Design review: a minibinder against a GAF domain-containing protein from Pseudomonadota

Target sequence: MHPVYEWHAAPLPADEAKRLQLLRSLDLLDTPHEEVFDRVTRVVAELLQVPVALVSLVDEHRQWFKSRLGLDVCETARDVSFCAYALHSERLLLVEDTHADARFAGNPLVTGAPHVRFYAGVPLRSSGGFVLGTLCAIDTKPRRLSASTQAALCDLAATVEREIVQREAARETREI

Starting binder sequence: MSKDEERFERVLELIGDVFDLFFGSDDSSDSSSRRNRRRAYGVIEELLKKYGFPELFDFVRRL

Backbone model:
């Protein structure tokens, strides 16, 4: 007998309207691929040896992938995304096995295709502390990450955050 | 090309990517530079372990 789990979309982060206004102001959404982000997902995929690595930006109704490795789509719905939950994490959302996590065991991406079993996502913050998205890794097999591998993933996320903060600073200078 | 040679070439490419990520911007702050070095070599050490070349870390660290 397997328990039946209901899926619930993640709650909205605090001050969502300002978060979205900032996200949309950075000229990141719906823009071409850039090597600075693609280099990060490439290293993440190899570091964790996972088939999917993403820089995911969480918009109002979608997550949009500024960088994507191992996926053919540029966005998916926000209300089924693991990244929407990762926005609430202080350091890292680590789901070593979705079947063992009541928050995710009922998720349509777990119970149906692509049958996600592993998720690790590091929130990406603006200089003001708004969480705009995640650097994440996804697999259809359960995985365990050592503390050193988790630290390496967080350090790679810091390079993405640095890029975001630099663009934020450049925008604010022009507005003055 | 043997599997070992392919893995070795791939990990060298990844090490290059890591250097570009942590040192490719023109950030010359002394404390930022030391932090970036620590982070980069932490990532490189993990990559070398995953690819089966942990013994190469001492060599790479001298670069």
């Amino acid at each position: 007998m397997h328990p039946v789990y209901e899926w619930h979309a993640a709650p909205l982060p605090a001050d969502e309207a300002k978060r979205l206004q900032l996200l949309r102001s950075l000229d990141l959404l719906d823009t071409p691929h850039e090597e600075v982000f693609d280099r990060v997902t490439r290293v993440v995929a190899e570091l964790l040896q996972v088939p999917v690595a993403l820089v995911s930006l969480v918009d109002e109704h979608r997550q949009w992938f500024k960088s994507r490795l191992g996926l053919d789509v540029c966005e998916t719905a926000r209300d089924v995304s693991f990244c929407a939950y990762a926005l609430h994490s202080e350091r890292l959302l680590l789901v070593e096995d979705t079947h063992a996590d009541a928050r995710f065991a009922g998720n349509p991406l777990v119970t149906g295709a692509p049958h996600v079993r592993f998720y690790a996502g590091v929130p990406l913050r603006s200089s003001g502390g708004f969480v705009l998205g995640t650097l994440c890794a996804i697999d259809t097999k359960p995985r365990r990450l050592s503390a050193s591998t988790q630290a390496a993933l967080c350090d790679l996320a810091a390079t993405v955050e640095r890029e975001i903060v630099q663009r934020e600073a450049a925008r604010e200078t022009r507005e003055i | 090309m043997s599997k070992d040679e392919e893995r070795f070439e791939r990990v060298l490419e990844l090490i290059g990517d890591v250097f570009d990520l942590f040192f490719g911007s023109d950030d010359s702050s002394d404390s930022s530079s030391r932090r970036n070095r620590r982070r980069a070599y932490g990532v490189i050490e993990e990559l070398l372990k995953k690819y089966g070349f942990p013994e190469l870390f001492d060599f790479v660290r001298r670069l």

All structures and effects described here were predicted by computation and judged at the binding interface, not measured.

1. R39I/L47N scored far below the starting design, the first template (the best design so far). In the binder's second helix, R39 had formed a salt bridge with target D155, and L47 had packed against target E46 and L47. The variant had no reliable bound pose. Removing a charge pair and making a hydrophobic contact polar could each have contributed.

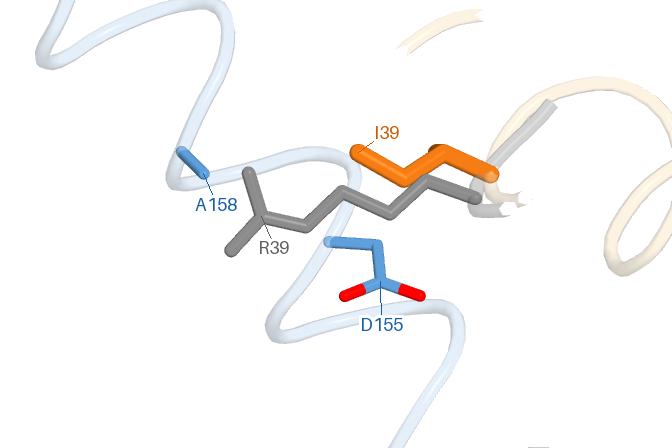
R39I near target D155 and A158, with the old side chain in gray, the new one in orange and target residues in blue. Each close-up shows one of several predicted models, with close polar atoms joined by dashes; the text counts only contacts that most of the models share.

2. L14Y, in the binder's first helix, ranked lower than the template. Like leucine, the tyrosine lay against target V43 and E46, and it added a hydrogen bond to that glutamate. Meanwhile, binder R10 lost its salt bridge to target E46, and binder D17 was no longer near target E35. The bulkier ring may have disturbed the local fit.

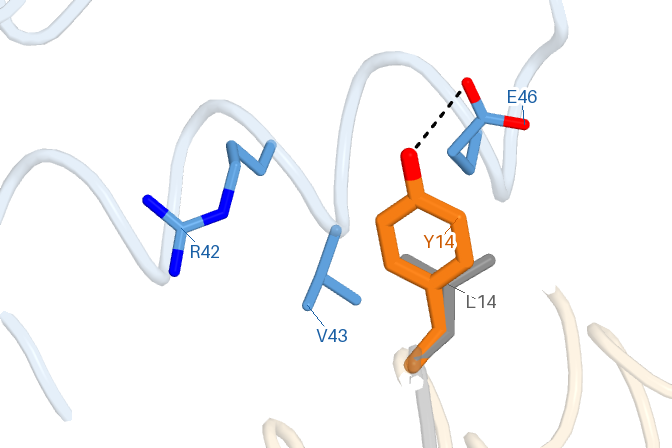
L14Y with target R42, V43 and E46.

3. D20N/L21D was predicted to be severely damaging. Binder D20 had paired with target R39, whereas the neutral asparagine made no lasting contact. Binder L21 had packed against target R39 and V40, with a backbone hydrogen bond to target R162; the aspartate only grazed R162. Putting a charge in place of this hydrophobic contact was a plausible cause, though the two changes were not separated.

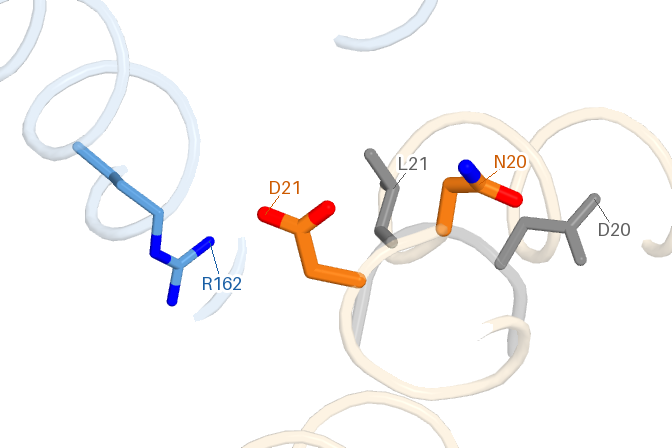
D20N/L21D near target R162, with the old binder laid onto the new pose.

4. F22A/L47W scored far below the template and could not be placed on the target with confidence. Alanine removed the first-helix ring that had rested on target D155, L156 and T159. Tryptophan added considerable bulk where the binder's leucine had met target E46 and L47. Either might have upset the fit.

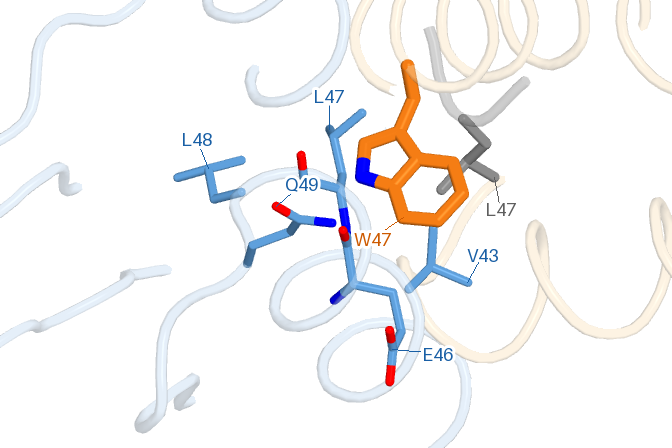
L47W with target V43, E46, L47, L48 and Q49, the variant laid onto the earlier design's pose.

5. R10H/F22V also ranked much lower, with no dependable pose. Histidine, shorter than arginine and mostly neutral, was a poor candidate to maintain the first helix's salt bridge to target E46. Valine remained hydrophobic but probably lacked the reach of binder F22 across target D155, L156 and T159.

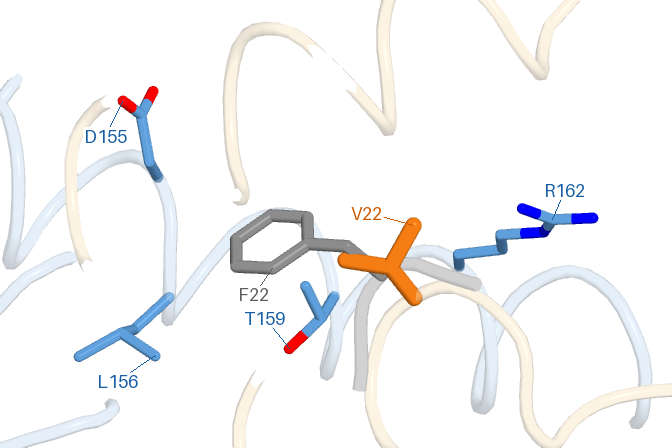
F22V with target D155, L156, T159 and R162.

6. D17W was predicted to be tolerated, scoring about level with the template. In the first helix, the aspartate had formed salt bridges with target R39 and R42 but sat near the like charge of target E35. Tryptophan instead packed against target R39, R42 and V43, while binder D20 stopped packing on target R39. New packing and relief from repulsion may have offset the lost charge pairs.

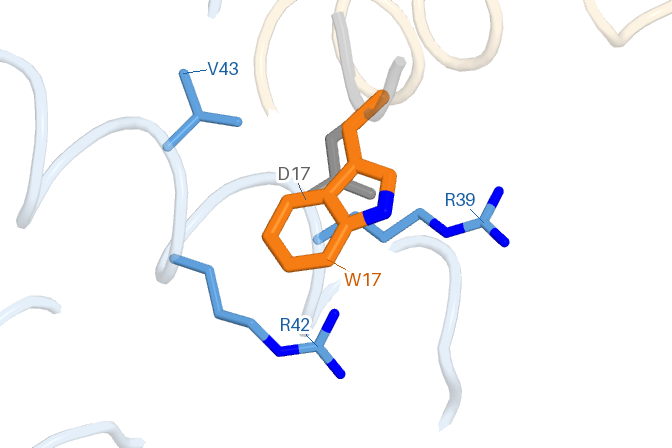
D17W with target R39, R42 and V43.

7. F22A alone was predicted to be highly damaging. Without the ring against target D155, L156 and T159, no credible pose emerged. This substitution was thus enough to account for the result of design 4, leaving the effect of L47W unknown. It also pointed to binder F22 as a hydrophobic anchor that a methyl group could not replace.

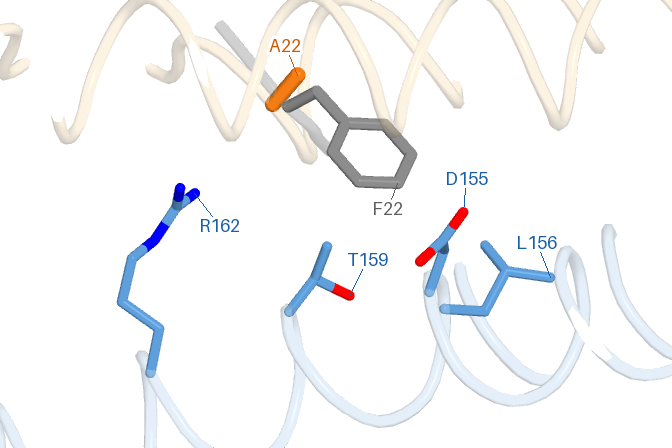
F22A with target D155, L156, T159 and R162.

8. R39F/E46L, both in the binder's second helix, scored below the template. Phenylalanine still touched target D155 but could not form the arginine's salt bridge. Leucine kept the glutamate's packing against target L47 and S148 while giving up its hydrogen bonds to target S148 and T149. With polar interactions lost at both sites, this design could not show which mattered.

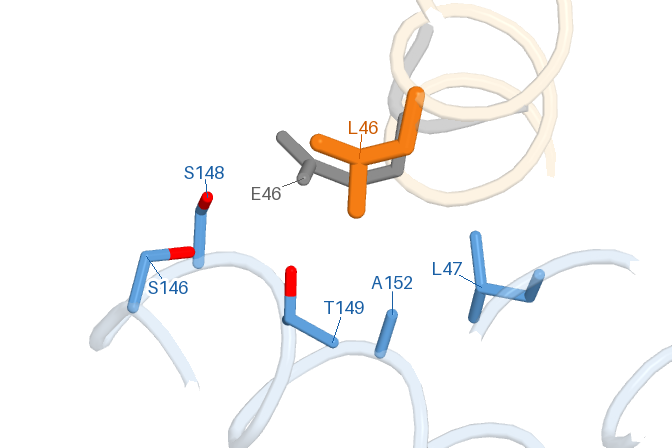
E46L with target L47, S146, S148, T149 and A152.

9. D17E/R39Y ranked lower than the template. The longer acid at binder position 17 preserved the salt bridges to target R39 and R42, as well as the proximity to target E35. Tyrosine packed on target D155 without a salt bridge, and binder L14 lost contact with target V43. Since designs 1 and 8 had also removed binder R39, its charge pair was the likelier loss, although it was never tested alone.

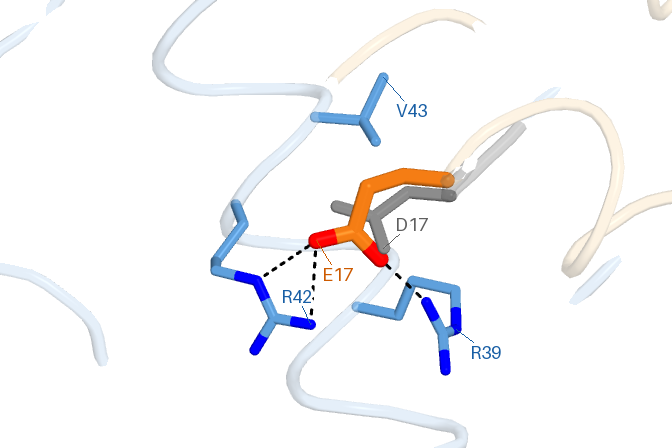
D17E with target R39, R42 and V43.

10. E46I scored above the template. Isoleucine retained the packing against target L47 and S148 but dropped the hydrogen bonds to target S148 and T149, and binder K50 gained a contact with target L47. A nonpolar side chain probably suited the neighboring target leucine better than a partly buried acid did. This also suggested that R39F had been the liability in design 8, although leucine and isoleucine need not behave alike. The E46I design became the template.

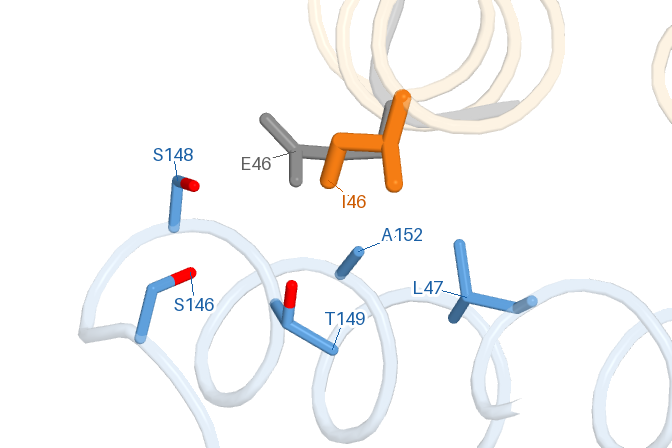
E46I with target L47, S146, S148, T149 and A152.

11. V43M ranked far lower than the new template. Both side chains packed from the binder's second helix onto target A152 and L156, so the contacts did not explain the drop. One possibility was that this tight site suited compact valine and left little room for the longer, more flexible methionine.

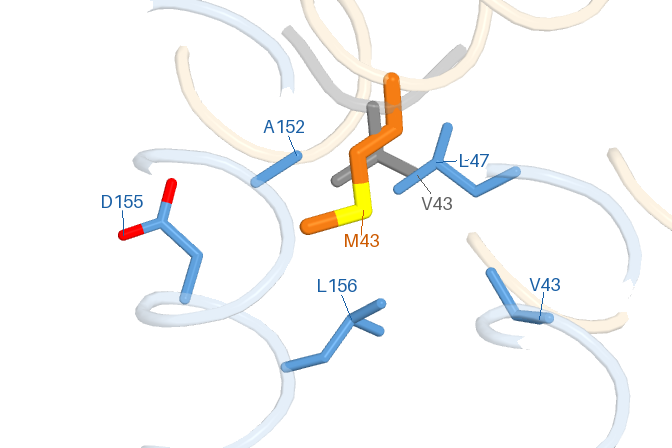
V43M with target V43, L47, A152, D155 and L156.

12. F22W was predicted to be damaging. Tryptophan met the same target residues as phenylalanine, D155, L156 and T159, but binder V43 lost its contact with target L156. The larger ring may have held the neighboring valine away from the surface. Together with the alanine and valine designs, this suggested a site closely matched to phenylalanine's size.

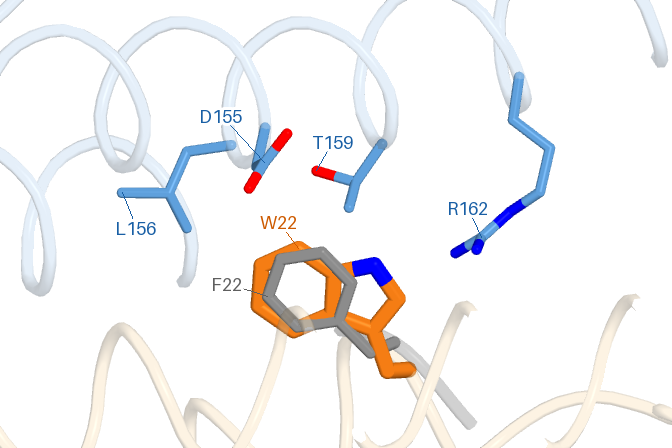
F22W with target D155, L156, T159 and R162.

13. L14I/L21F scored far below the template. Binder L14 had rested against target E46, and binder L21 against target R39 and V40, but the variant yielded no trustworthy pose in which to follow those contacts. Both replacements were hydrophobic, so shape was the likely problem, whether from isoleucine's branching near the backbone, phenylalanine's bulk or both.

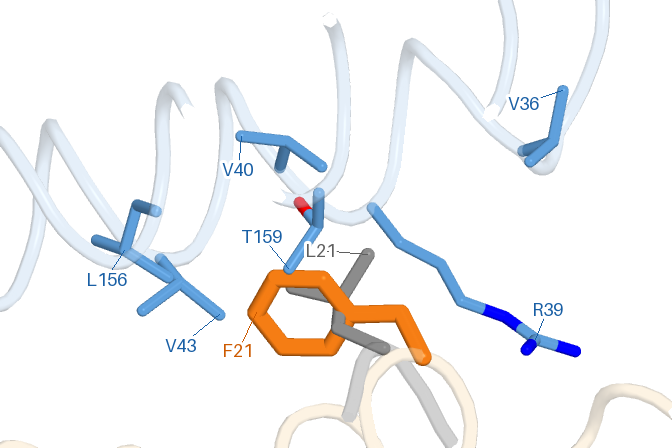
L21F with target V36, R39, V40, V43, L156 and T159.

14. D20E/S28M was predicted to be tolerated, with no real change in rank. Glutamate still packed against target R39 but lacked the aspartate's salt bridge, which suggested that this charge pair was dispensable. Binder position 28, in the loop, made no persistent target contact as either serine or methionine. Neither substitution was carried forward from this design.

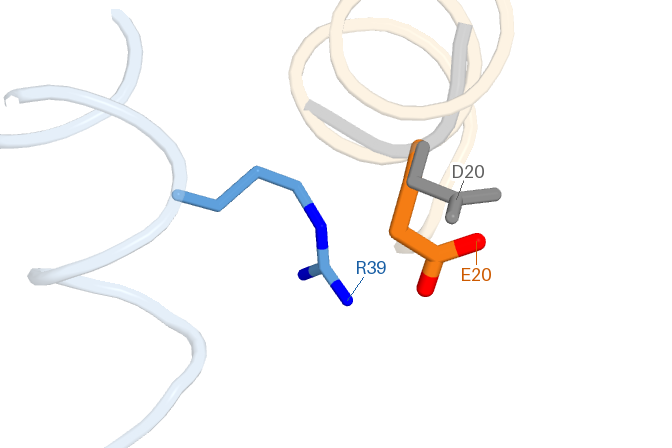
D20E with target R39.

15. S25F/K50F ranked lower than the template. In the binder's loop, phenylalanine kept the serine's contact with target R162 and also reached target Q166. In the second helix, F50 touched target Q49 but lost the lysine's packing on target L47. Binder V43 also parted from target L156, as in design 12. Added contact at the edge may not have made up for poorer hydrophobic packing.

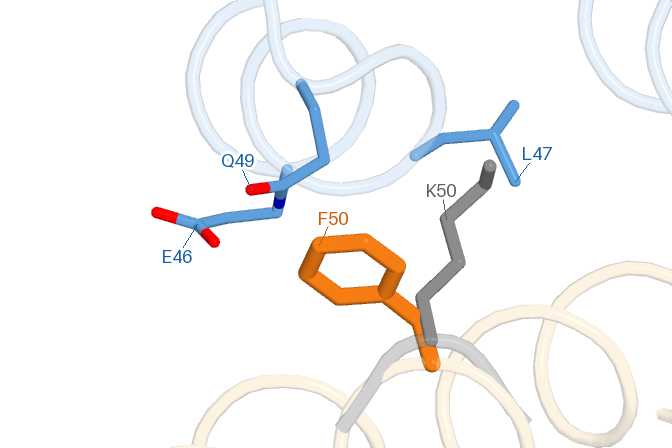
K50F with target E46, L47 and Q49.

16. L21F/Y51F scored below the template. Binder F21 kept the leucine's contacts and extended to target V43, L156 and T159. In the second helix, F51 packed against target E46 in place of the tyrosine's hydrogen bond to it. Elsewhere, binder D17 lost its salt bridge to target R42 and its proximity to target E35, and binder K50 left target L47. The ring at position 21 may have shifted the binder even as it touched more of the target.

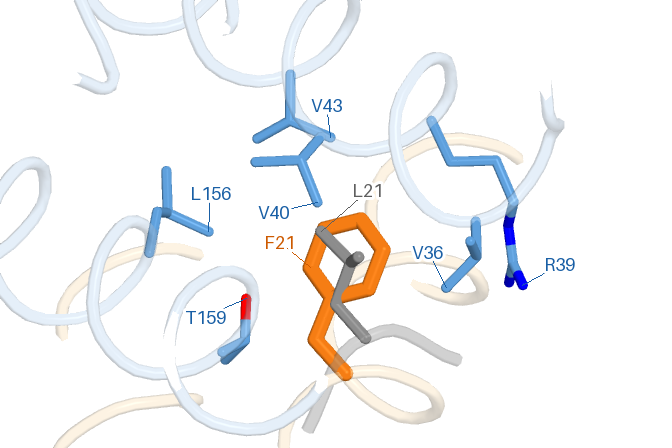
L21F with target V36, R39, V40, V43, L156 and T159.

17. D20E/Y51F was predicted to be advantageous. Binder E20 again lay against target R39 without a salt bridge, and binder F51 again exchanged a hydrogen bond for packing on target E46. Because D20E had made no evident difference in design 14, Y51F was the likelier source of the gain, though it was not isolated. Shedding a hydroxyl that was costly to bury may have helped. The comparison also implicated L21F in design 16. Both substitutions joined E46I in the template.

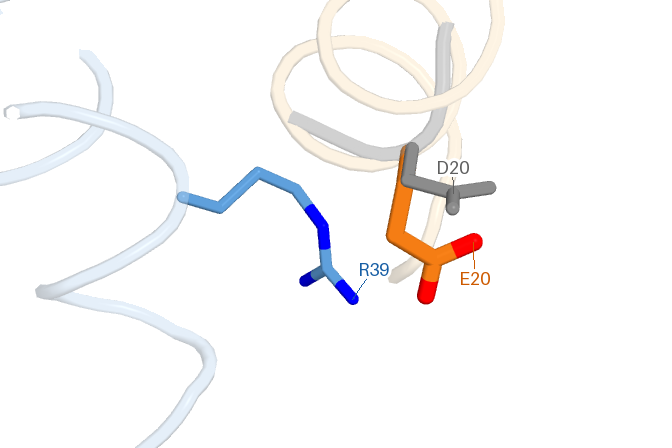
D20E with target R39.

18. R10K scored about the same as the template. Binder R10 had by now only marginal contact with target E46, whereas lysine packed against it and formed a salt bridge. The restored charge pair brought no evident benefit, perhaps because water competed for it at the edge of the interface. The template kept its arginine.

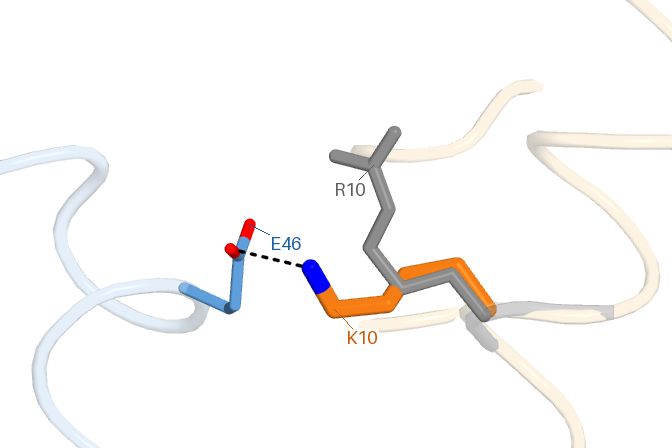
R10K with target E46.

19. S28L/K50I was predicted to be tolerated, leaving the rank essentially unchanged. Like methionine before it, leucine at loop position 28 found no stable target contact. Binder I50 kept the lysine's packing on target L47 and added target Q49, suggesting that this contact needed an aliphatic chain more than a charge. Neither substitution was adopted.

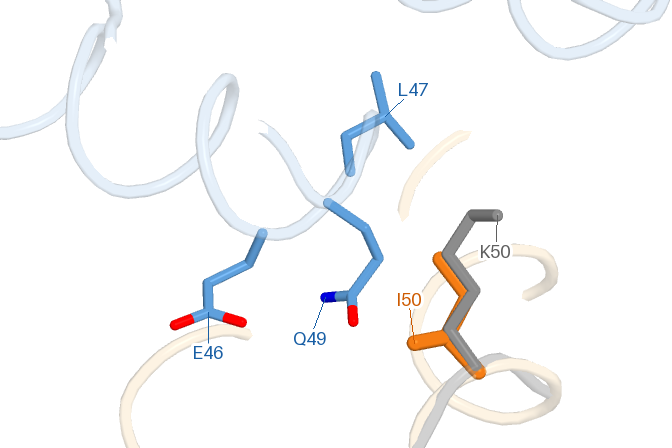
K50I with target E46, L47 and Q49.

Design 17 was the best overall. Carrying D20E/E46I/Y51F, it ranked far higher than the starting design and had a confidently predicted interface.

Final binder sequence: MSKDEERFERVLELIGDVFELFFGSDDSSDSSSRRNRRRAYGVIEILLKKFGFPELFDFVRRL

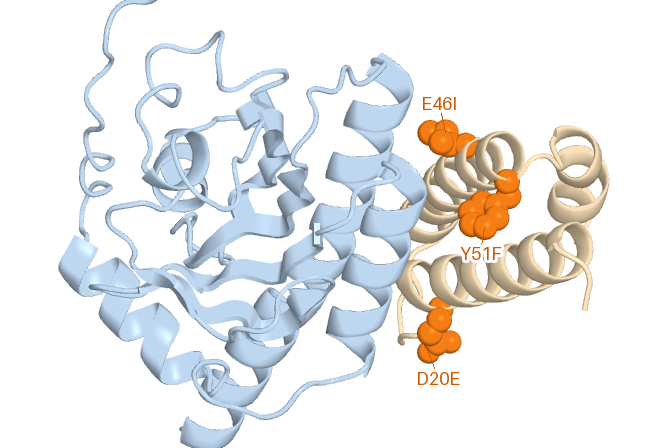
The final complex, with the target in pale blue, the binder in pale orange and the side chains that differ from the start as orange spheres.

For this target, the predictions favored closely fitted hydrophobic side chains on both binder helices. The clearest preferences were phenylalanine at binder position 22, against target D155, L156 and T159, and valine at 43, against target A152 and L156. Leucine was favored at 14, on target V43 and E46, and, on evidence from paired substitutions, at 21, on target R39, V40 and T159. Binder V18 and L47 completed this surface, though the first was never varied and the second never alone. Isoleucine at 46 and probably phenylalanine at 51 were preferred to the original hydrogen-bonding residues.

Among the charges, binder R39 opposite target D155 appeared most worth keeping. Binder position 17 accepted either aspartate or tryptophan beside target R39 and R42, while positions 10, 20, 28 and 50 allowed some variation. The predictions argued against shrinking binder F22, enlarging the side chains at 14, 21, 22 or 43, and placing a charge at 21. Extra contacts or hydrogen bonds did not reliably raise a design's rank, particularly when neighboring residues lost their own.